The starting design was an 82-residue minibinder directed against a DUF3231 family protein from Bacillales.

Target sequence: MTTLEKTHLTATEMGKLWATHVSNTMATCVISHFLKHVDDPEIKKIVEYASGLCGEIIQDIETIFQQADFPIPVGFTDQDVNLEAPRLFEDEFYLHYLQYSGKAGMSIYSVAVPLVTRKDIRDFFIRRLYDTAKLAAMVNDALIQKGALMNAPVIQPPTGVHFVEN

Starting binder sequence: MEEFDFDSPLFKNVPNELFQELLKFMKKYPFKGKTDEQKESLRKIVTYTVFGFALTDDDQFKKLLEDPYFDKSDFSKVLDRN

This is the structural model for those sequences.
Amino acid sequence: MTTLEKTHLTATEMGKLWATHVSNTMATCVISHFLKHVDDPEIKKIVEYASGLCGEIIQDIETIFQQADFPIPVGFTDQDVNLEAPRLFEDEFYLHYLQYSGKAGMSIYSVAVPLVTRKDIRDFFIRRLYDTAKLAAMVNDALIQKGALMNAPVIQPPTGVHFVEN
Amino acid sequence: MEEFDFDSPLFKNVPNELFQELLKFMKKYPFKGKTDEQKESLRKIVTYTVFGFALTDDDQFKKLLEDPYFDKSDFSKVLDRN
Repeated sequence: MTTLEKTHLTATEMGKLWATHVSNTMATCVISHFLKHVDDPEIKKIVEYASGLCGEIIQDIETIFQQADFPIPVGFTDQDVNLEAPRLFEDEFYLHYLQYSGKAGMSIYSVAVPLVTRKDIRDFFIRRLYDTAKLAAMVNDALIQKGALMNAPVIQPPTGVHFVEN
Repeated sequence: MEEFDFDSPLFKNVPNELFQELLKFMKKYPFKGKTDEQKESLRKIVTYTVFGFALTDDDQFKKLLEDPYFDKSDFSKVLDRN
């Protein structure tokens, strides 16, 4: 891989990175308000993990844009959230938000992996898909513990074979 | 009570399975009975979650900018992609 190849972005790479940056800056705004109000210490740890993950994703993308000599996206910032707003939802809401938003993030990252050509960008989306799946597992475990998981319909395994003898 | 227009270009590129998860979320946290602040938060949360899919398709992004139900004021800084 040459220096020129490492610093250039395809149109697809630019679009996927930019959309990911926008989405994670928006998620940071939402999560920063949750952090002001979360009471349950187990949910707080999960929300803090999600906040840190968003920050790492944002920083990686900004570094990629800087190295490619593209303008660094601004995205959403602290000015786009009213941190003084009162508590709006109970802590369980935060788990359901993170479950849904984590699935959305993984959908974006998994689609990006086969569409990008630079190895470092592909490795970024693979790593962040994995990290977001870890968040999803934490959220799922917490929802199970609280009796709040919305289960998909289950498929029963086959029972043992029983032969009728005539 | 104001409802989402699921025919909006905002939702066009959302994978079907993820859209079904969005509907489950909205059934659990419906707008009915919520304060104005809760409704605005829910609207922003849903819009923010799916907006990334709209950004990845230039034709759908252009249609979104022309949608009369799309509140551009929340996205003014990101709509300038240059």

All structures and binding effects described here were computed, and none was measured.

Three binder helices formed the starting interface. In helix 2, L18, E21 and L22 gathered around target Y100, while F25 and Y29 lay against target F93. Helix 3 ran from target L88 and F89, met by binder Q38 and L42, past V30 and M26 to W18 and V22. In helix 5, F75 and V78 rested on target F76, and K77 formed a salt bridge with target D80. Each mutant was built on, and compared with, the best design so far, termed the template.

## Mutant 1: F25L and L42P

Following F25L and L42P, the complex was predicted to be far less stable. In the template, F25 in helix 2 lay against target F93 and H96, and L42 in helix 3 against target F89. The mutant could not be placed reliably on the target. Proline lacks a backbone amide hydrogen and may have distorted helix 3, but this pair alone could not separate the two effects.

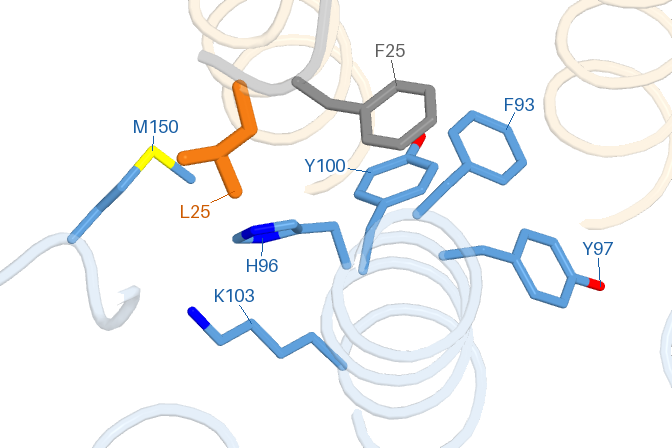
F25L overlaid on the template's pose, with the old side chain in gray, the new one in orange and target residues, including F93, H96 and Y100, in blue. The close-ups each come from a single predicted structure, whose polar contacts are dashed; some don't hold up in repeat predictions, and the text doesn't count them.

## Mutant 2: F51H

The F51H variant was predicted to bind the target far worse, and no dependable binding arrangement emerged. F51, in helix 3, had covered target V22 and M26. Histidine is smaller and more polar than phenylalanine, and probably suited this hydrophobic patch poorly.

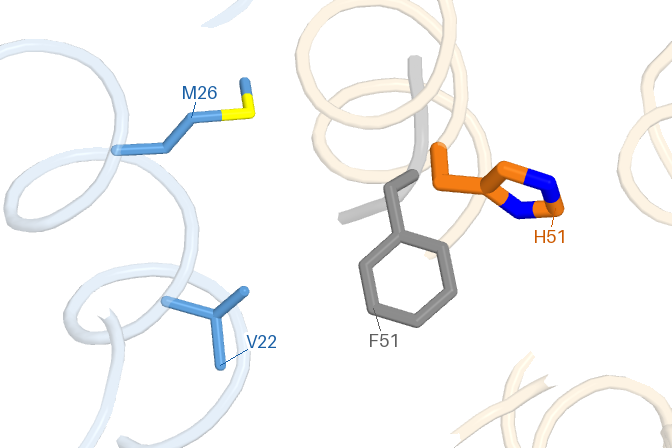
F51H beside target V22 and M26.

## Mutant 3: N16D and R81K

Together, N16D and R81K probably impaired binding severely, as the prediction no longer settled on a clear complex. Both positions lay in binder loops and neither had touched the target consistently, so the contacts offered no explanation, nor could either mutation be singled out.

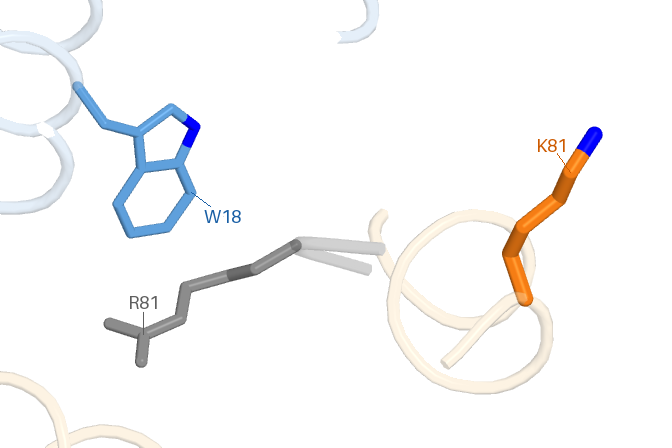
R81K overlaid on the template's pose, with target W18.

## Mutant 4: Y29W and Y48D

Y29W and Y48D were modeled together and appeared to impair binding greatly, leaving the binder's position uncertain. Y29 in helix 2 had contacted target F93, and Y48 in helix 3 target M26 and F76. The bulkier tryptophan may have fitted badly, or aspartate may have put a charge on a nonpolar surface that an aromatic ring had covered.

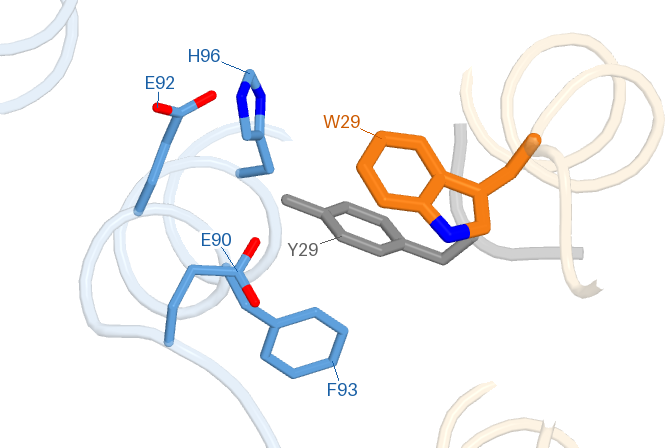
Y29W overlaid on the template's pose, near target E90, E92, F93 and H96.

## Mutant 5: E21L

When E21L was introduced, the predicted complex was much weaker and had no well-defined geometry. E21, in helix 2, had leaned on target Y100. Leucine might seem a natural partner for that ring, but a carboxylate may have been better suited to the vicinity of target K103, although no salt bridge had been seen.

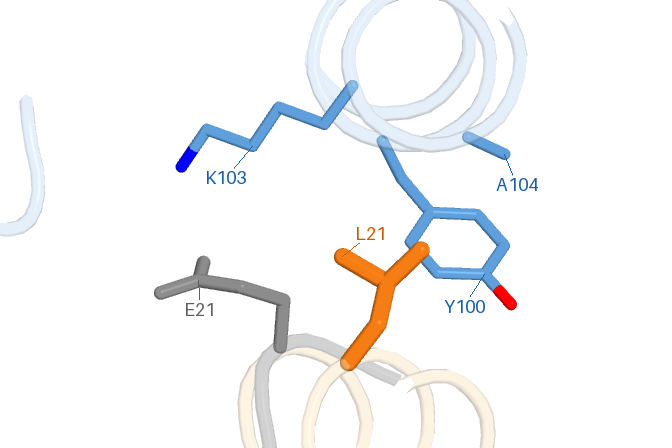
E21L overlaid on the template's pose, near target Y100, K103 and A104.

## Mutant 6: F25L

The F25L variant was expected to show much stronger binding than the template. Whereas phenylalanine had touched target F93 and H96, leucine touched H96, Y100 and M150. Binder M26 also reached target F89, and binder Y29 gained a hydrogen bond to target H96. The smaller side chain may have let helix 2 settle more closely among the target's rings. This mutant became the template, and its result pointed to L42P as the damaging change in mutant 1.

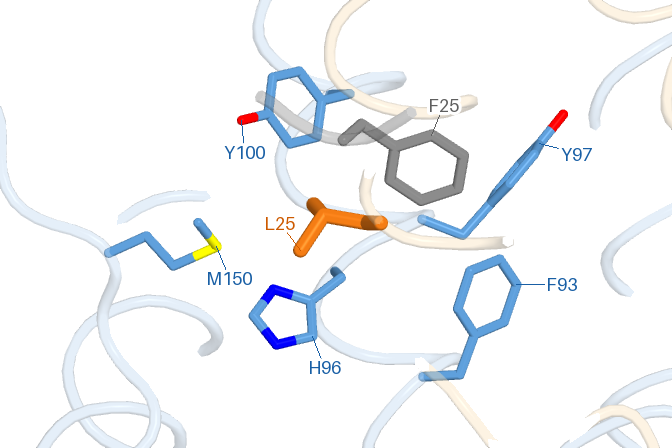
F25L among target F93, H96, Y97, Y100 and M150.

## Mutant 7: F51M

Following F51M, the modeled complex was less stable. In the current template, F51 contacted target V22 and F76; methionine kept F76 but exchanged V22 for M26. Binder Y48 gained contacts with target C29 and V30, while binder S41 lost target L88. Taken with F51H, this suggested that the site preferred a ring that was both rigid and nonpolar, and F51 was retained.

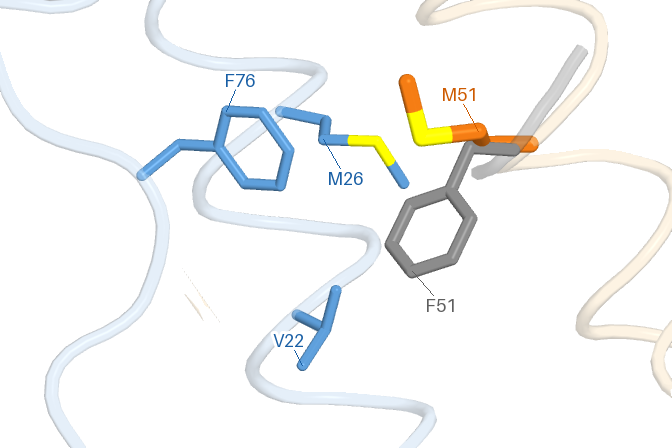
F51M beside target V22, M26 and F76.

## Mutant 8: E37R

The E37R variant was computed to bind far worse, with no convincing placement on the target. E37, in helix 3, had formed a hydrogen bond with target N82 and lain against A85 and P86 in the same loop. Arginine is longer, oppositely charged and a hydrogen-bond donor, so it probably could not reproduce the carboxylate's interaction.

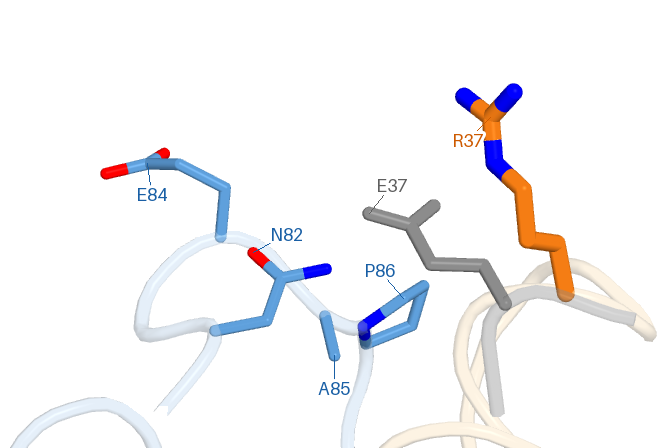
E37R overlaid on the template's pose, beside target N82, E84, A85 and P86.

## Mutant 9: T49V

T49V probably weakened binding greatly, according to the prediction. T49, in helix 3, had both touched target Y97 and formed a hydrogen bond with it. Valine, similar in shape but lacking the hydroxyl, kept only the packing. Binder E37, F51 and F53 also lost contact with target A85, V22 and S101, respectively, so the penalty may have reflected a shift along the helix more than the single bond.

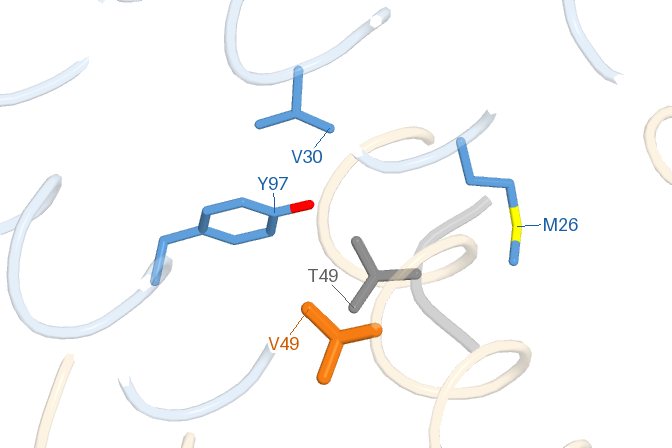
T49V with target M26, V30 and Y97.

## Mutant 10: L18D

L18D was modeled next and appeared to enhance binding. In helix 2, L18 had contacted target Y100, K103 and A104. Aspartate gave up A104, kept the other two and formed a salt bridge with K103. That charge pairing presumably outweighed the lost packing, which included binder L25 against target Y100 and binder F53 against target S101. L18D joined F25L in the template.

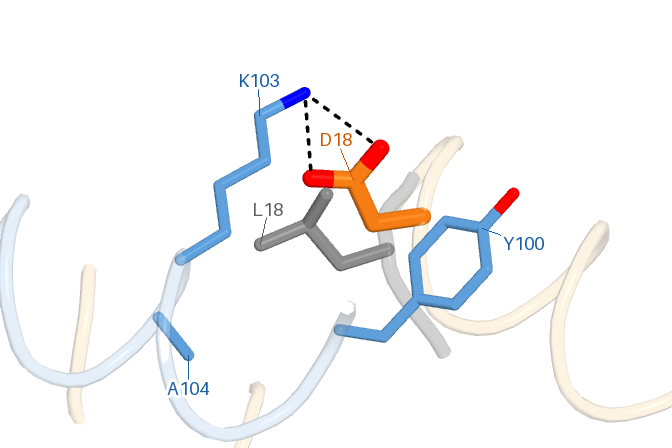
L18D beside target Y100, K103 and A104.

## Mutant 11: K77R

When K77R was introduced, the predicted complex was about as tight as before. K77, in helix 5, had touched target V74, formed a hydrogen bond with target T77 and paired with target D80. Arginine preserved only the D80 salt bridge, suggesting that the positive charge mattered more than the other contacts. The template kept lysine.

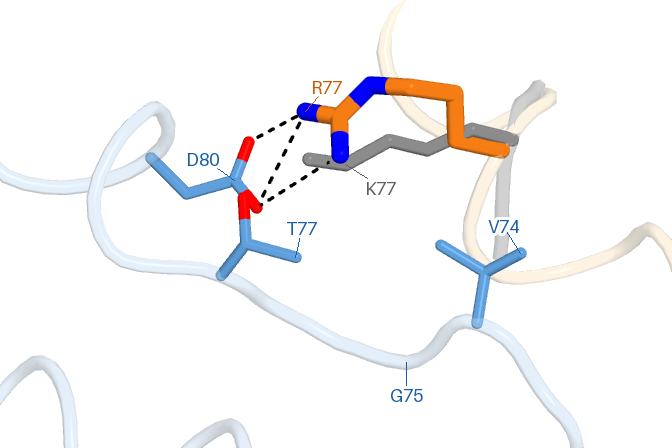
K77R near target V74, G75, T77 and D80.

## Mutant 12: F31E

The F31E variant was expected to bind on par with the template. F31, in the loop after helix 2, had lain along target R87, L88 and F89, with a backbone-to-backbone hydrogen bond to L88. Glutamate lost F89 but kept the rest and added a salt bridge with R87. The exchange apparently balanced out, and it was not carried forward.

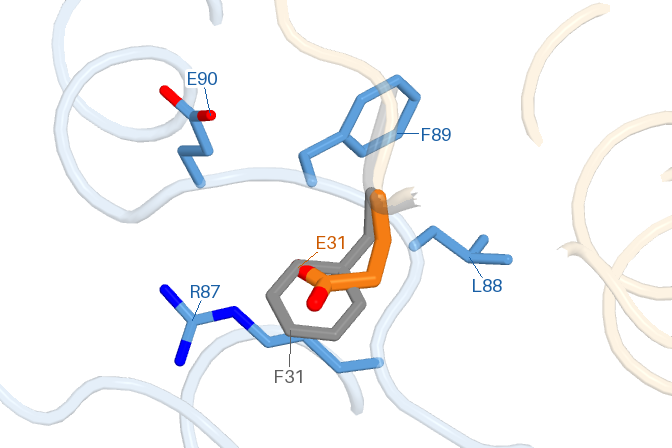
F31E along target R87, L88, F89 and E90.

## Mutant 13: K34E

Following K34E, the complex was predicted to be about equally stable. Neither lysine nor glutamate at this binder loop position made lasting contact with the target, which probably explained why reversing the charge mattered so little. The template was unchanged.

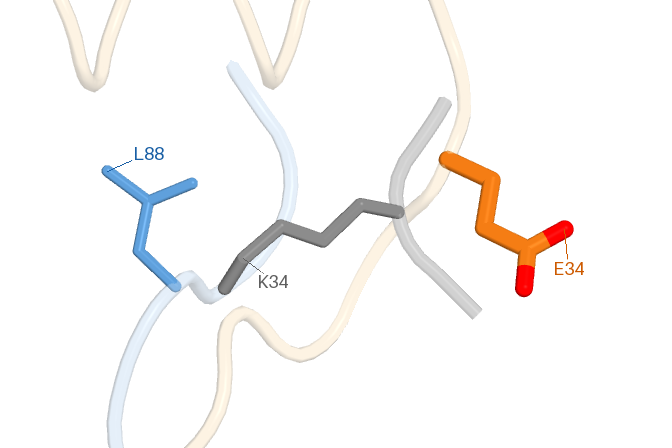
K34E with target L88.

## Mutant 14: P30A and Q38H

The P30A and Q38H variant was predicted to bind the target better. Loop residue P30 had only grazed target L88 and F89, whereas alanine sat against F89. In helix 3, Q38 had contacted target P86 and L88 and formed a hydrogen bond with the R87 backbone; histidine kept only L88. Elsewhere, binder L25 regained target Y100, and binder F31 and I45 reached target E90 and F34, respectively.

The hydrogen bond from binder T49 to target Y97 disappeared, so its loss alone seemed unlikely to explain mutant 9. Removing the proline may have relaxed the loop, but neither mutation was tested separately. Both entered the template.

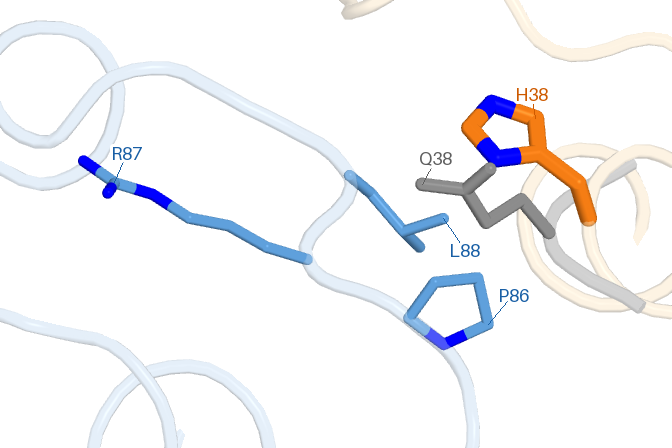
Q38H beside target P86, R87 and L88.

## Mutant 15: L25I

L25I probably made little difference to predicted binding. Isoleucine touched target F93, H96 and Y100, just as leucine did in this template, although binder Y29 lost its hydrogen bond to target H96. The site seemed to accept either aliphatic isomer, and leucine was retained.

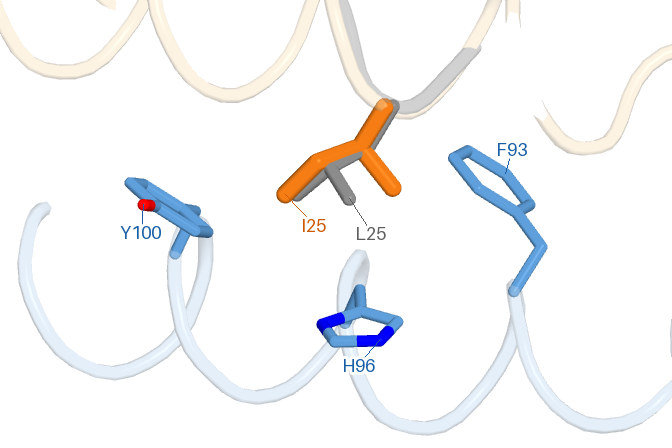
L25I among target F93, H96 and Y100.

## The resulting design and the target's preferences

The best design was mutant 14, which carried L18D, F25L, P30A and Q38H. Its interface was modeled with confidence, and it was predicted to bind far better than the starting design.

Final binder sequence: MEEFDFDSPLFKNVPNEDFQELLKLMKKYAFKGKTDEHKESLRKIVTYTVFGFALTDDDQFKKLLEDPYFDKSDFSKVLDRN

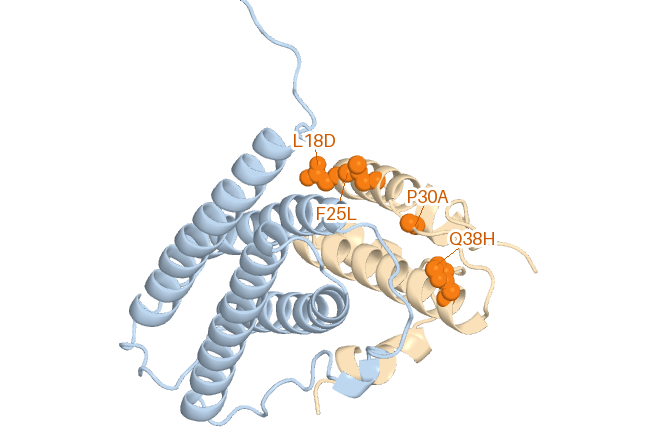
The final complex, with the target in pale blue, the binder in pale orange and side chains that differ from the start as orange spheres.

The predictions favored a largely hydrophobic interface supported by a few polar pairings. Against target F93, H96 and Y100, binder position 25 did best with a medium-sized aliphatic residue, and L22 and Y29 added packing nearby. Target V22 and F76 favored phenylalanine at binder position 51, with Y48 also covering F76. Target L88 and F89 were met by binder L42 and by A30 and H38, a pair favored only in combination.

Among polar residues, the predictions favored aspartate at binder position 18 opposite target K103, glutamate at 21 and 37, and threonine at 49 beside target Y97. Either lysine or arginine served at 77 opposite target D80, and positions 31 and 34 tolerated glutamate. The changes to avoid were proline at 42, histidine or methionine at 51, leucine at 21, arginine at 37 and valine at 49, along with the pairs N16D with R81K and Y29W with Y48D, whose individual effects remained unresolved.